# Fitting a nanobody to ribosomal protein L38E

A phenylalanine on a helix of the 50S ribosomal protein L38E from Thermoproteota offers an aromatic surface amid charged and polar neighbours. It belongs to the site approached here by a 112-residue nanobody.

Target sequence: MPKEVKTVEEFLEAAKRASECRVKKSYVYVKTENGVEKRPILKVKARTRRYLYTLKFEDYEKGLEFAKQLKDMVAKGEVCGGNLVVLDKDVEQQLS

Starting nanobody: EVQLVESGGGLVQAGGSLRLSCVASGITVRDSLLAWYRQPPGNERDWVATIFGSILEYADSVKGRFTVSRDNAKNTLYLQMNSLEPEDTATYYCWDFRNRIWGQGTLVTVSS

A model of the two together, with the target as the first chain:
């Protein structure tokens, strides 16, 4: 079941119990005075048995900063069962 | 070998301000996920604030009154507490997520 969390603290608690984490670029549509604008966001997800915990970063660059640190934690086996999936090639390049 | 040492607690009147410090060794504050927690007398530890790179997060009960910051040259985390209320009375701890290390805490008492 999907479940949204609102803070990095909540996400990392779920990630300690997760078998896998995912990083996905998404978009939101924002109405401006000049029409509808498409804005990138970053989502991080932690797969547990019951829930796919999702933290949304509406500030894409802050999301990338978090994802870099998450990648390091995953590489050291601290969270996500040591498994991270980056679902977008451009995001993967930005995290390297 | 990781050590966190809080300081700056004390007795303060309601409406007052106080700045707490957490000096770190064995980790680099700039690169760490660090948080402030507090434990009111007779209660469990409650999350207060988190700093991680440019990410700053606050519990609803302290938003607008508390500010977390760091000084990377001194390897120190700060919690600036303004507009203090008696309900803010607690022992304040800093926390390093990756090493699962607490500091020993600093007591803040807010009198009415």
């Amino acid at each position: 079941m999907p479940k949204e969390v609102k803070t990095v603290e909540e996400f990392l608690e779920a990630a300690k119990r997760a078998s896998e984490c995912r990083v996905k670029k998404s978009y939101v549509y924002v109405k401006t005075e000049n029409g509808v604008e498409k804005r990138p966001i970053l989502k991080v997800k932690a797969r547990t048995r019951r829930y796919l915990y999702t933290l949304k970063f509406e500030d894409y660059e802050k999301g990338l900063e978090f994802a870099k640190q998450l990648k390091d934690m995953v590489a050291k086996g601290e969270v996500c069962g040591g498994n991270l999936v980056v679902l977008d090639k451009d995001v993967e390049q930005q995290l390297s | 070998e990781v050590q966190l040492v809080e300081s700056g607690g004390g007795l303060v009147q309601a409406g007052g301000s106080l700045r707490l410090s957490c000096v770190a060794s064995g980790i680099t504050v700039r690169d760490s996920l660090l948080a402030w927690y507090r434990q009111p007398p007779g209660n469990e530890r409650d999350w207060v604030a988190t700093i991680f790179g440019s990410i700053l997060e606050y519990a609803d009960s302290v938003k607008g009154r508390f500010t977390v910051s760091r000084d990377n040259a001194k390897n120190t985390l700060y919690l600036q507490m303004n507009s203090l209320e008696p309900e803010d009375t607690a022992t304040y701890y800093c926390w390093d997520f990756r090493n699962r290390i607490w500091g020993q805490g600093t007591l803040v008492t807010v009198s009415s």

That phenylalanine is the target's F66, in a largely helical site that also includes V8, L12, E65 and Q69. Numbering runs sequentially along each chain rather than following an antibody scheme, and every swap is in the binder. All structures and outcomes are computed predictions about the interface, not measurements.

## L to G at position 33

Binding after L to G at position 33 is predicted to be reduced. In CDR1, L33 rests against the target's L12, whereas the glycine variant has no reliable pose. Removing the side chain probably leaves a nonpolar gap. The starting design remains the current lead.

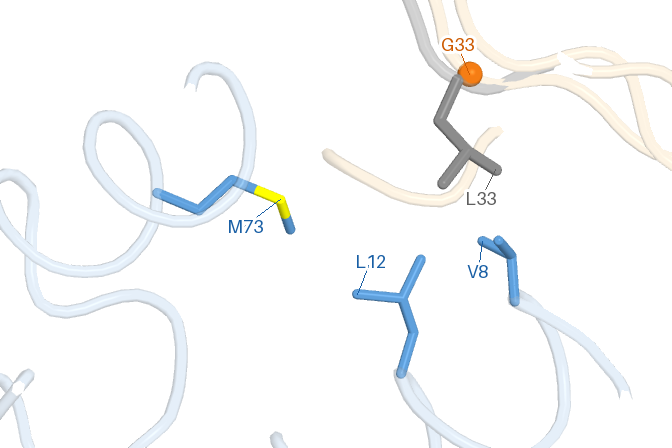
L to G at position 33 near target V8, L12 and M73, with the old side chain gray, the new one orange and target residues blue. Dashes in these pictures mark polar contacts in a single prediction; the text goes by what most predictions agree on, which may be fewer bonds.

## L to R at position 33, I to V at position 55

Upon L to R at position 33 and I to V at position 55, the complex is predicted to form far less readily. L33 meets target L12, and I55 in CDR2 meets target V8 and F66; the variant cannot be placed with confidence. Either the added charge or the shortened side chain could disturb this hydrophobic patch. Both swaps are dropped.

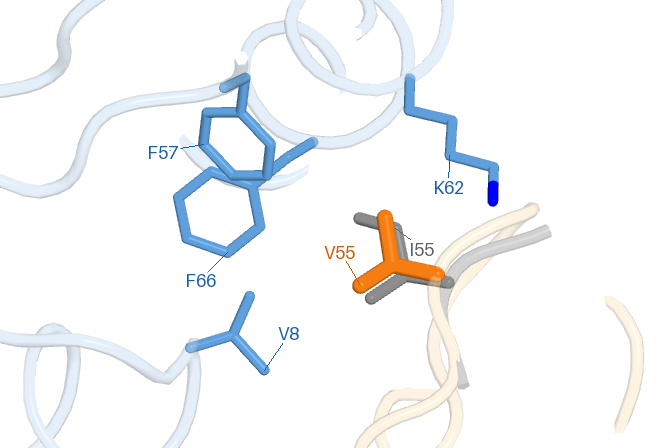
I to V at position 55, laid onto the earlier pose, near target V8, F57, K62 and F66.

## F to L at position 52

For F to L at position 52, the takeaway is that predicted binding improves. This CDR2 residue lies against target F66 and Q69 before and after, although binder L33 loses its packing with target L12. The smaller leucine may fit the helix more comfortably than a rigid ring. This variant becomes the current lead.

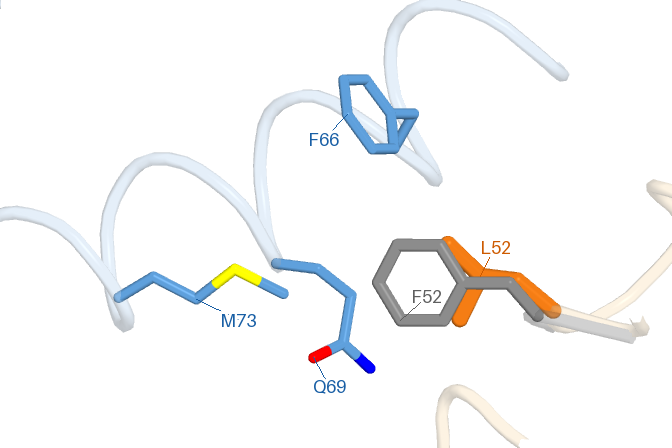
F to L at position 52 near target F66, Q69 and M73.

## D to N at position 31

Predicted binding after D to N at position 31 is essentially unchanged. Both versions of this CDR1 residue hydrogen-bond to target Q69 through their backbone, which plausibly makes the side-chain charge unimportant. D31 stays.

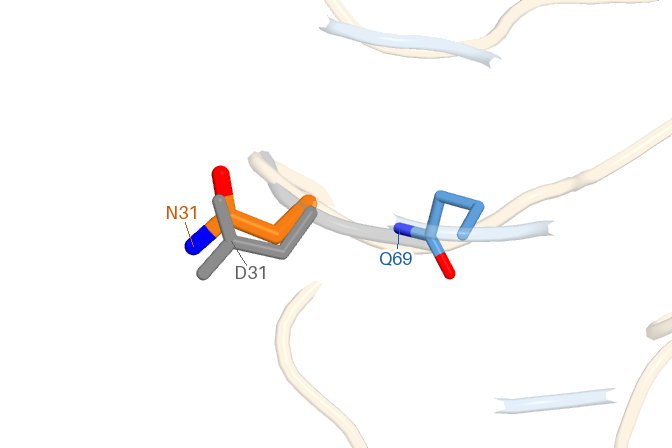
D to N at position 31 beside target Q69.

## L to I at position 33, E to W at position 57

With L to I at position 33 and E to W at position 57, the modelled complex forms less readily. L33 only grazes target V8, L12 and M73, while E57 in CDR2 lies against target T7 and V8 and hydrogen-bonds to the V8 backbone. The variant has no dependable pose. A bulky indole may disrupt that bond, but the two swaps cannot be separated, and neither is kept.

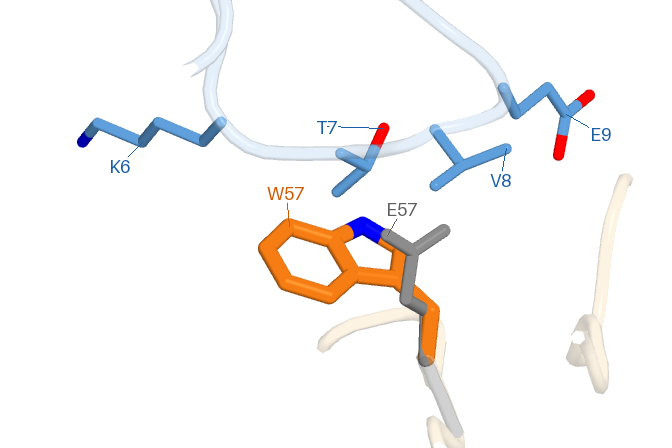
E to W at position 57, laid onto the earlier pose, near target K6, T7, V8 and E9.

## L to I at position 56

The takeaway for L to I at position 56 is that predicted binding holds steady. Neither isomer makes lasting contact with the target from this CDR2 position, so the change in branching probably goes unfelt. L56 stays.

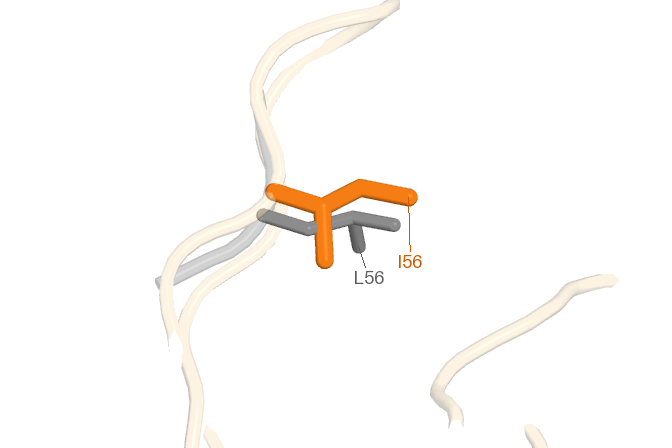
L to I at position 56, with no target residue close enough to be drawn.

## G to D at position 53

Computed binding after G to D at position 53 is reduced. G53 in CDR2 just brushes target E65, whereas aspartate presses against it, bringing two negative charges together. Repulsion is the likely cost. In CDR3, F97 also loses contact with target K16, and R98 its salt bridge to target E78. Glycine is retained.

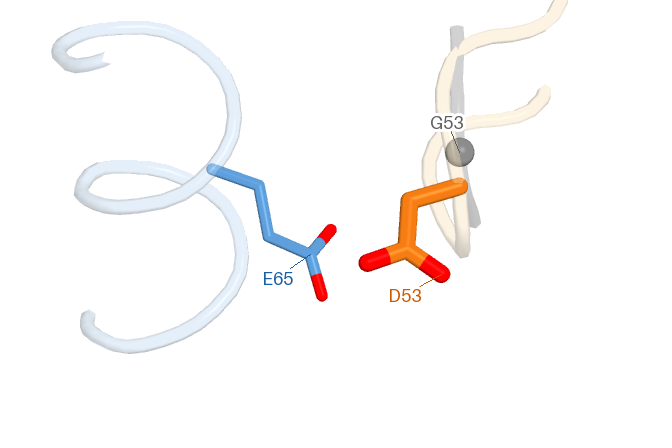
G to D at position 53 beside target E65.

## D to T at position 31, F to L at position 97

Upon D to T at position 31 and F to L at position 97, the complex is expected to form about as readily. T31 preserves the backbone bond to target Q69. L97 trades the ring's contacts with target L12, K16 and M73 for one with E9, while binder L33 settles against target V8. The ring appears dispensable in this pairing, but the current lead stands.

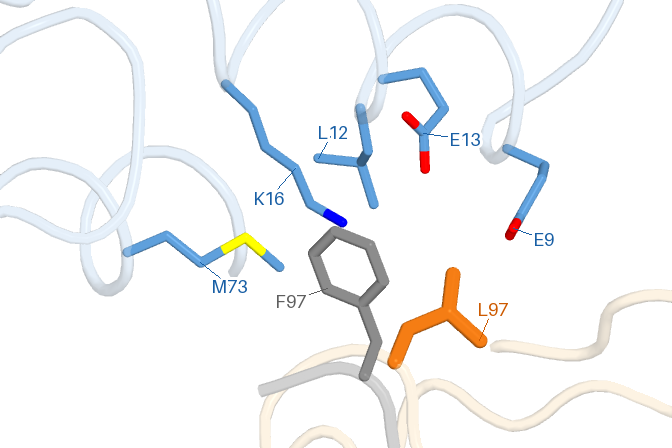
F to L at position 97 near target E9, L12, E13, K16 and M73.

## E to Q at position 57

For E to Q at position 57, the prediction is that binding improves. Glutamine keeps glutamate's contacts with target T7 and V8, including the bond to the V8 backbone, though binder F97 loses target M73. A neutral amide may be cheaper to bury than a carboxylate, especially near target E9. Q57 joins L52 in the current lead.

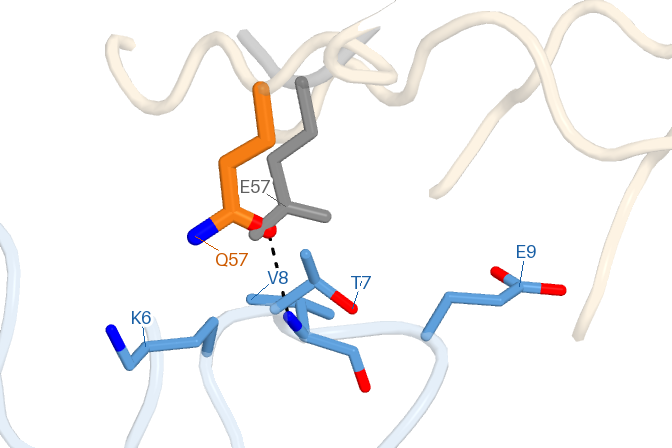
E to Q at position 57 near target K6, T7, V8 and E9.

## R to S at position 98

Binding after R to S at position 98 is modelled as reduced. R98 forms salt bridges with target D72 and E78 and leans on M73, despite the like charge of target K76 nearby. Serine only skims this region, and the lost ion pairs probably outweigh any relief from repulsion. Arginine stays.

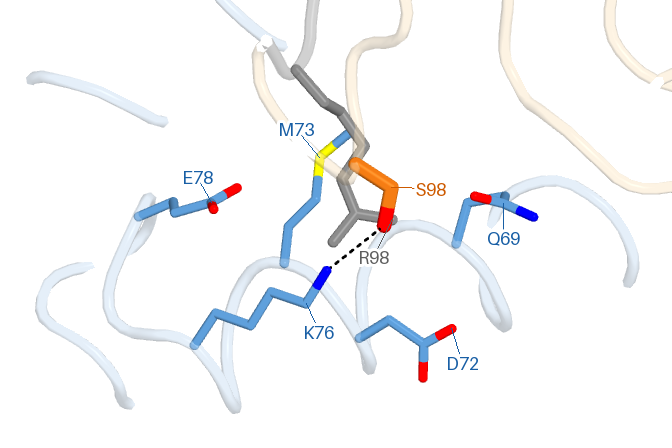
R to S at position 98 near target Q69, D72, M73, K76 and E78.

## I to R at position 55

Upon I to R at position 55, the predicted complex forms far less readily. I55 now nestles against target K62 and F66, while the arginine variant yields no trustworthy pose. A long cation probably suits neither the neighbouring lysine nor the nonpolar ring. The swap is discarded.

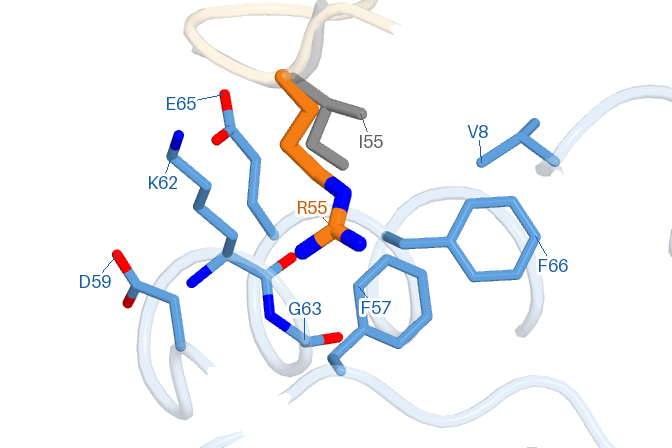
I to R at position 55, laid onto the earlier pose, near target V8, F57, K62 and F66.

## I to L at position 55, F to V at position 97

The takeaway for I to L at position 55 with F to V at position 97 is that computed binding improves. L55 keeps contact with target K62 and exchanges F66 for the target's strand residue F57. V97 only grazes target E9 and L12, where F97 lay against L12 and K16. Better seating at 55, less bulk at 97, or both could be responsible. Both swaps enter the current lead.

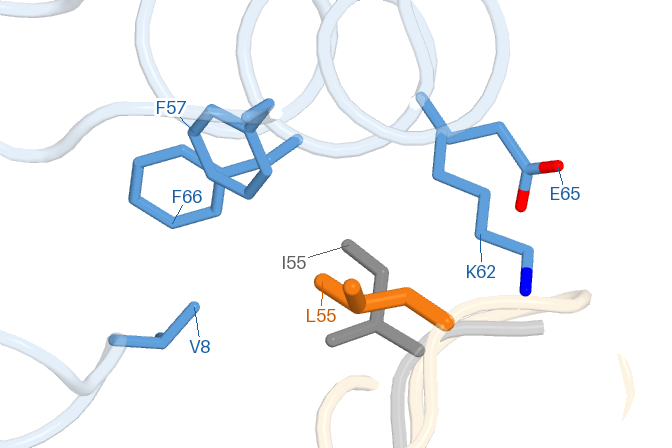
I to L at position 55 near target V8, F57, K62, E65 and F66.

## L to V at position 52

Predicted binding after L to V at position 52 is about the same. Valine still reaches target F66 and Q69, and binder L33 gains contact with F66. Either compact aliphatic residue seems adequate, and L52 stays.

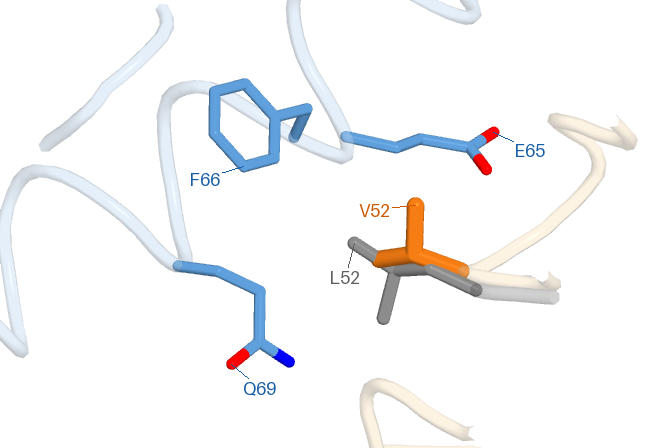
L to V at position 52 near target E65, F66 and Q69.

## Q to L at position 57

With Q to L at position 57, the complex is expected to form far less readily. Q57 by now hydrogen-bonds to the backbone of both target K6 and V8 while resting on T7; with leucine, the pose is uncertain. A hydrocarbon side chain cannot make those bonds, which likely explains the loss. Glutamine is kept.

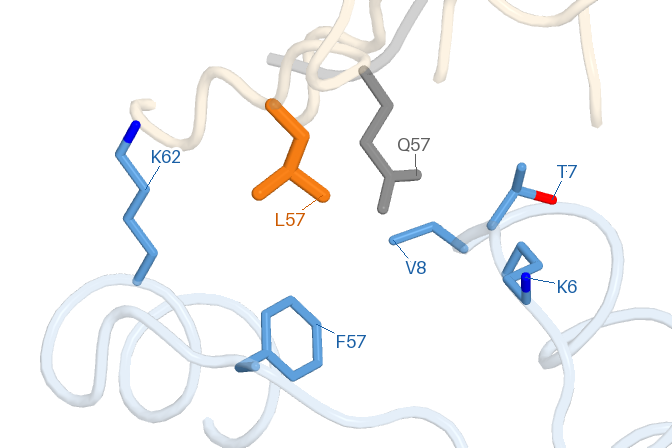
Q to L at position 57 near target K6, T7, V8, F57 and K62.

## L to M at position 33

For L to M at position 33, modelled binding holds steady. Leucine touches target V8, whereas methionine reaches L12, F66 and Q69, and binder T50 picks up V8. The wider reach brings no clear gain, suggesting that either nonpolar chain fills the space adequately. L33 stays.

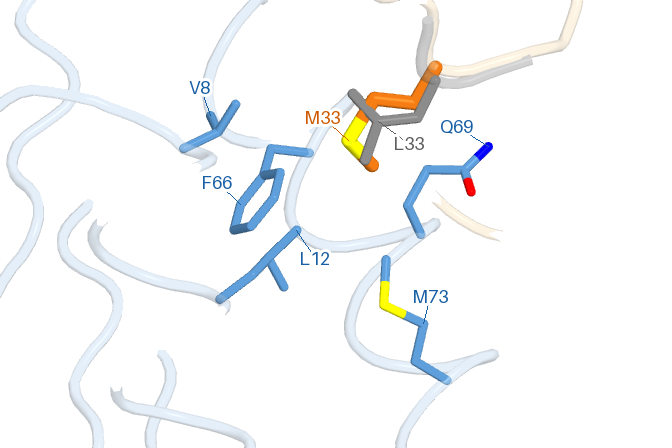
L to M at position 33 near target V8, L12, F66, Q69 and M73.

## L to F at position 52

Binding after L to F at position 52 is predicted to be greatly reduced. The restored ring meets target E65 and Q69, giving up leucine's contact with F66. Framework Y37 loses its hydrogen bond to target E9, although binder T50 gains contact with E9 and binder S54 a backbone bond to target K62. The ring's bulk apparently shifts the interface, consistent with the earlier preference for leucine, which is retained.

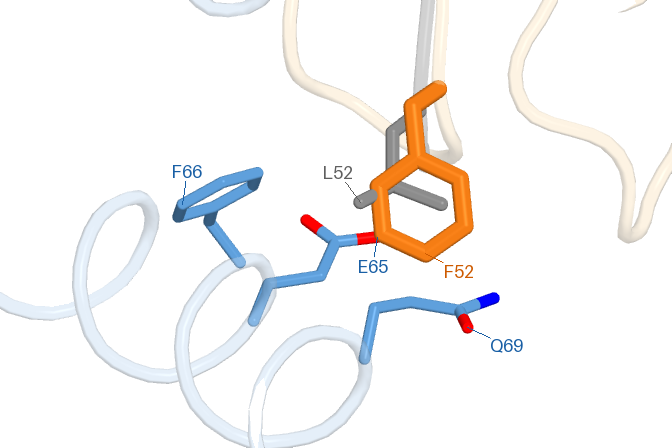
L to F at position 52 near target E65, F66 and Q69.

## R to F at position 98

Upon R to F at position 98, the computed complex forms far less readily. R98 hydrogen-bonds to target Q69, lies along D72 and M73, and pairs with D72 and E78. The phenylalanine variant has no credible pose. As with serine, the missing charge is a likely cause, and bulk does not appear to replace it. R98 stays.

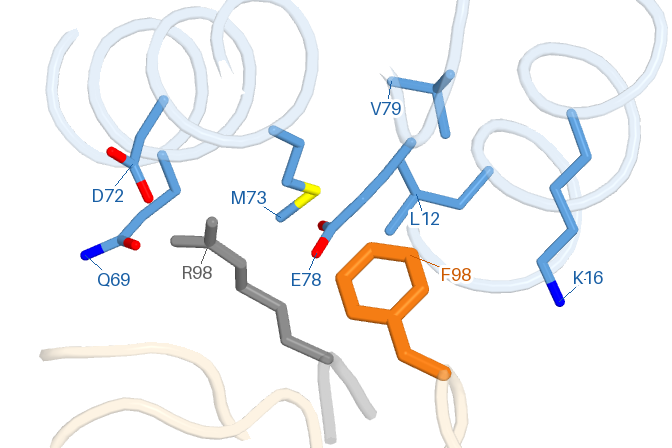
R to F at position 98 near target Q69, D72, M73 and E78.

## What the target asks of a binder

The best design carries F to L at position 52, I to L at position 55, E to Q at position 57 and F to V at position 97. It is predicted to bind far better than the start, with a confidently modelled interface.

Final nanobody: EVQLVESGGGLVQAGGSLRLSCVASGITVRDSLLAWYRQPPGNERDWVATILGSLLQYADSVKGRFTVSRDNAKNTLYLQMNSLEPEDTATYYCWDVRNRIWGQGTLVTVSS

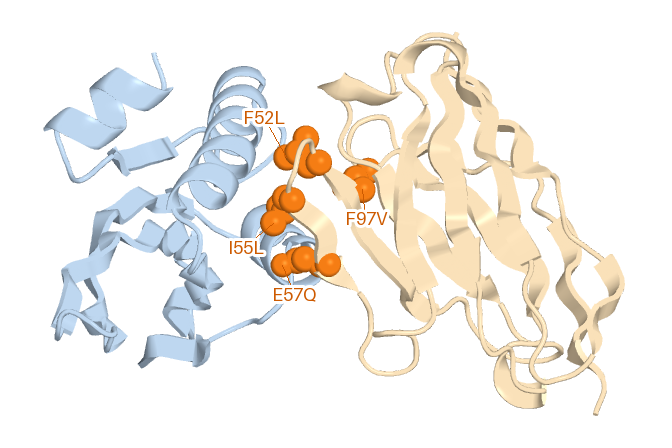
The final complex, with the target pale blue, the binder pale orange and the side chains that differ from the start as orange spheres.

The predictions favor aliphatic packing between polar anchors. Binder position 52 suits leucine or valine against target F66 and Q69, and position 33 suits leucine or methionine near target V8 and L12. Leucine at 55, against target F57 and K62, is favored together with valine at 97.

The preferred anchors are glutamine at 57, bonding to the backbone of target K6 and V8, and arginine at 98, pairing with target D72 and E78. Binder Y37, W47 and S54, never varied, meet target E9, T7 and E65 respectively. Position 31 works through its backbone, and it and position 56 tolerate the modest swaps tried.

The models argue against glycine at 33, phenylalanine at 52, aspartate at 53 beside target E65, arginine at 55, and giving up the hydrogen bonds at 57 or the positive charge at 98.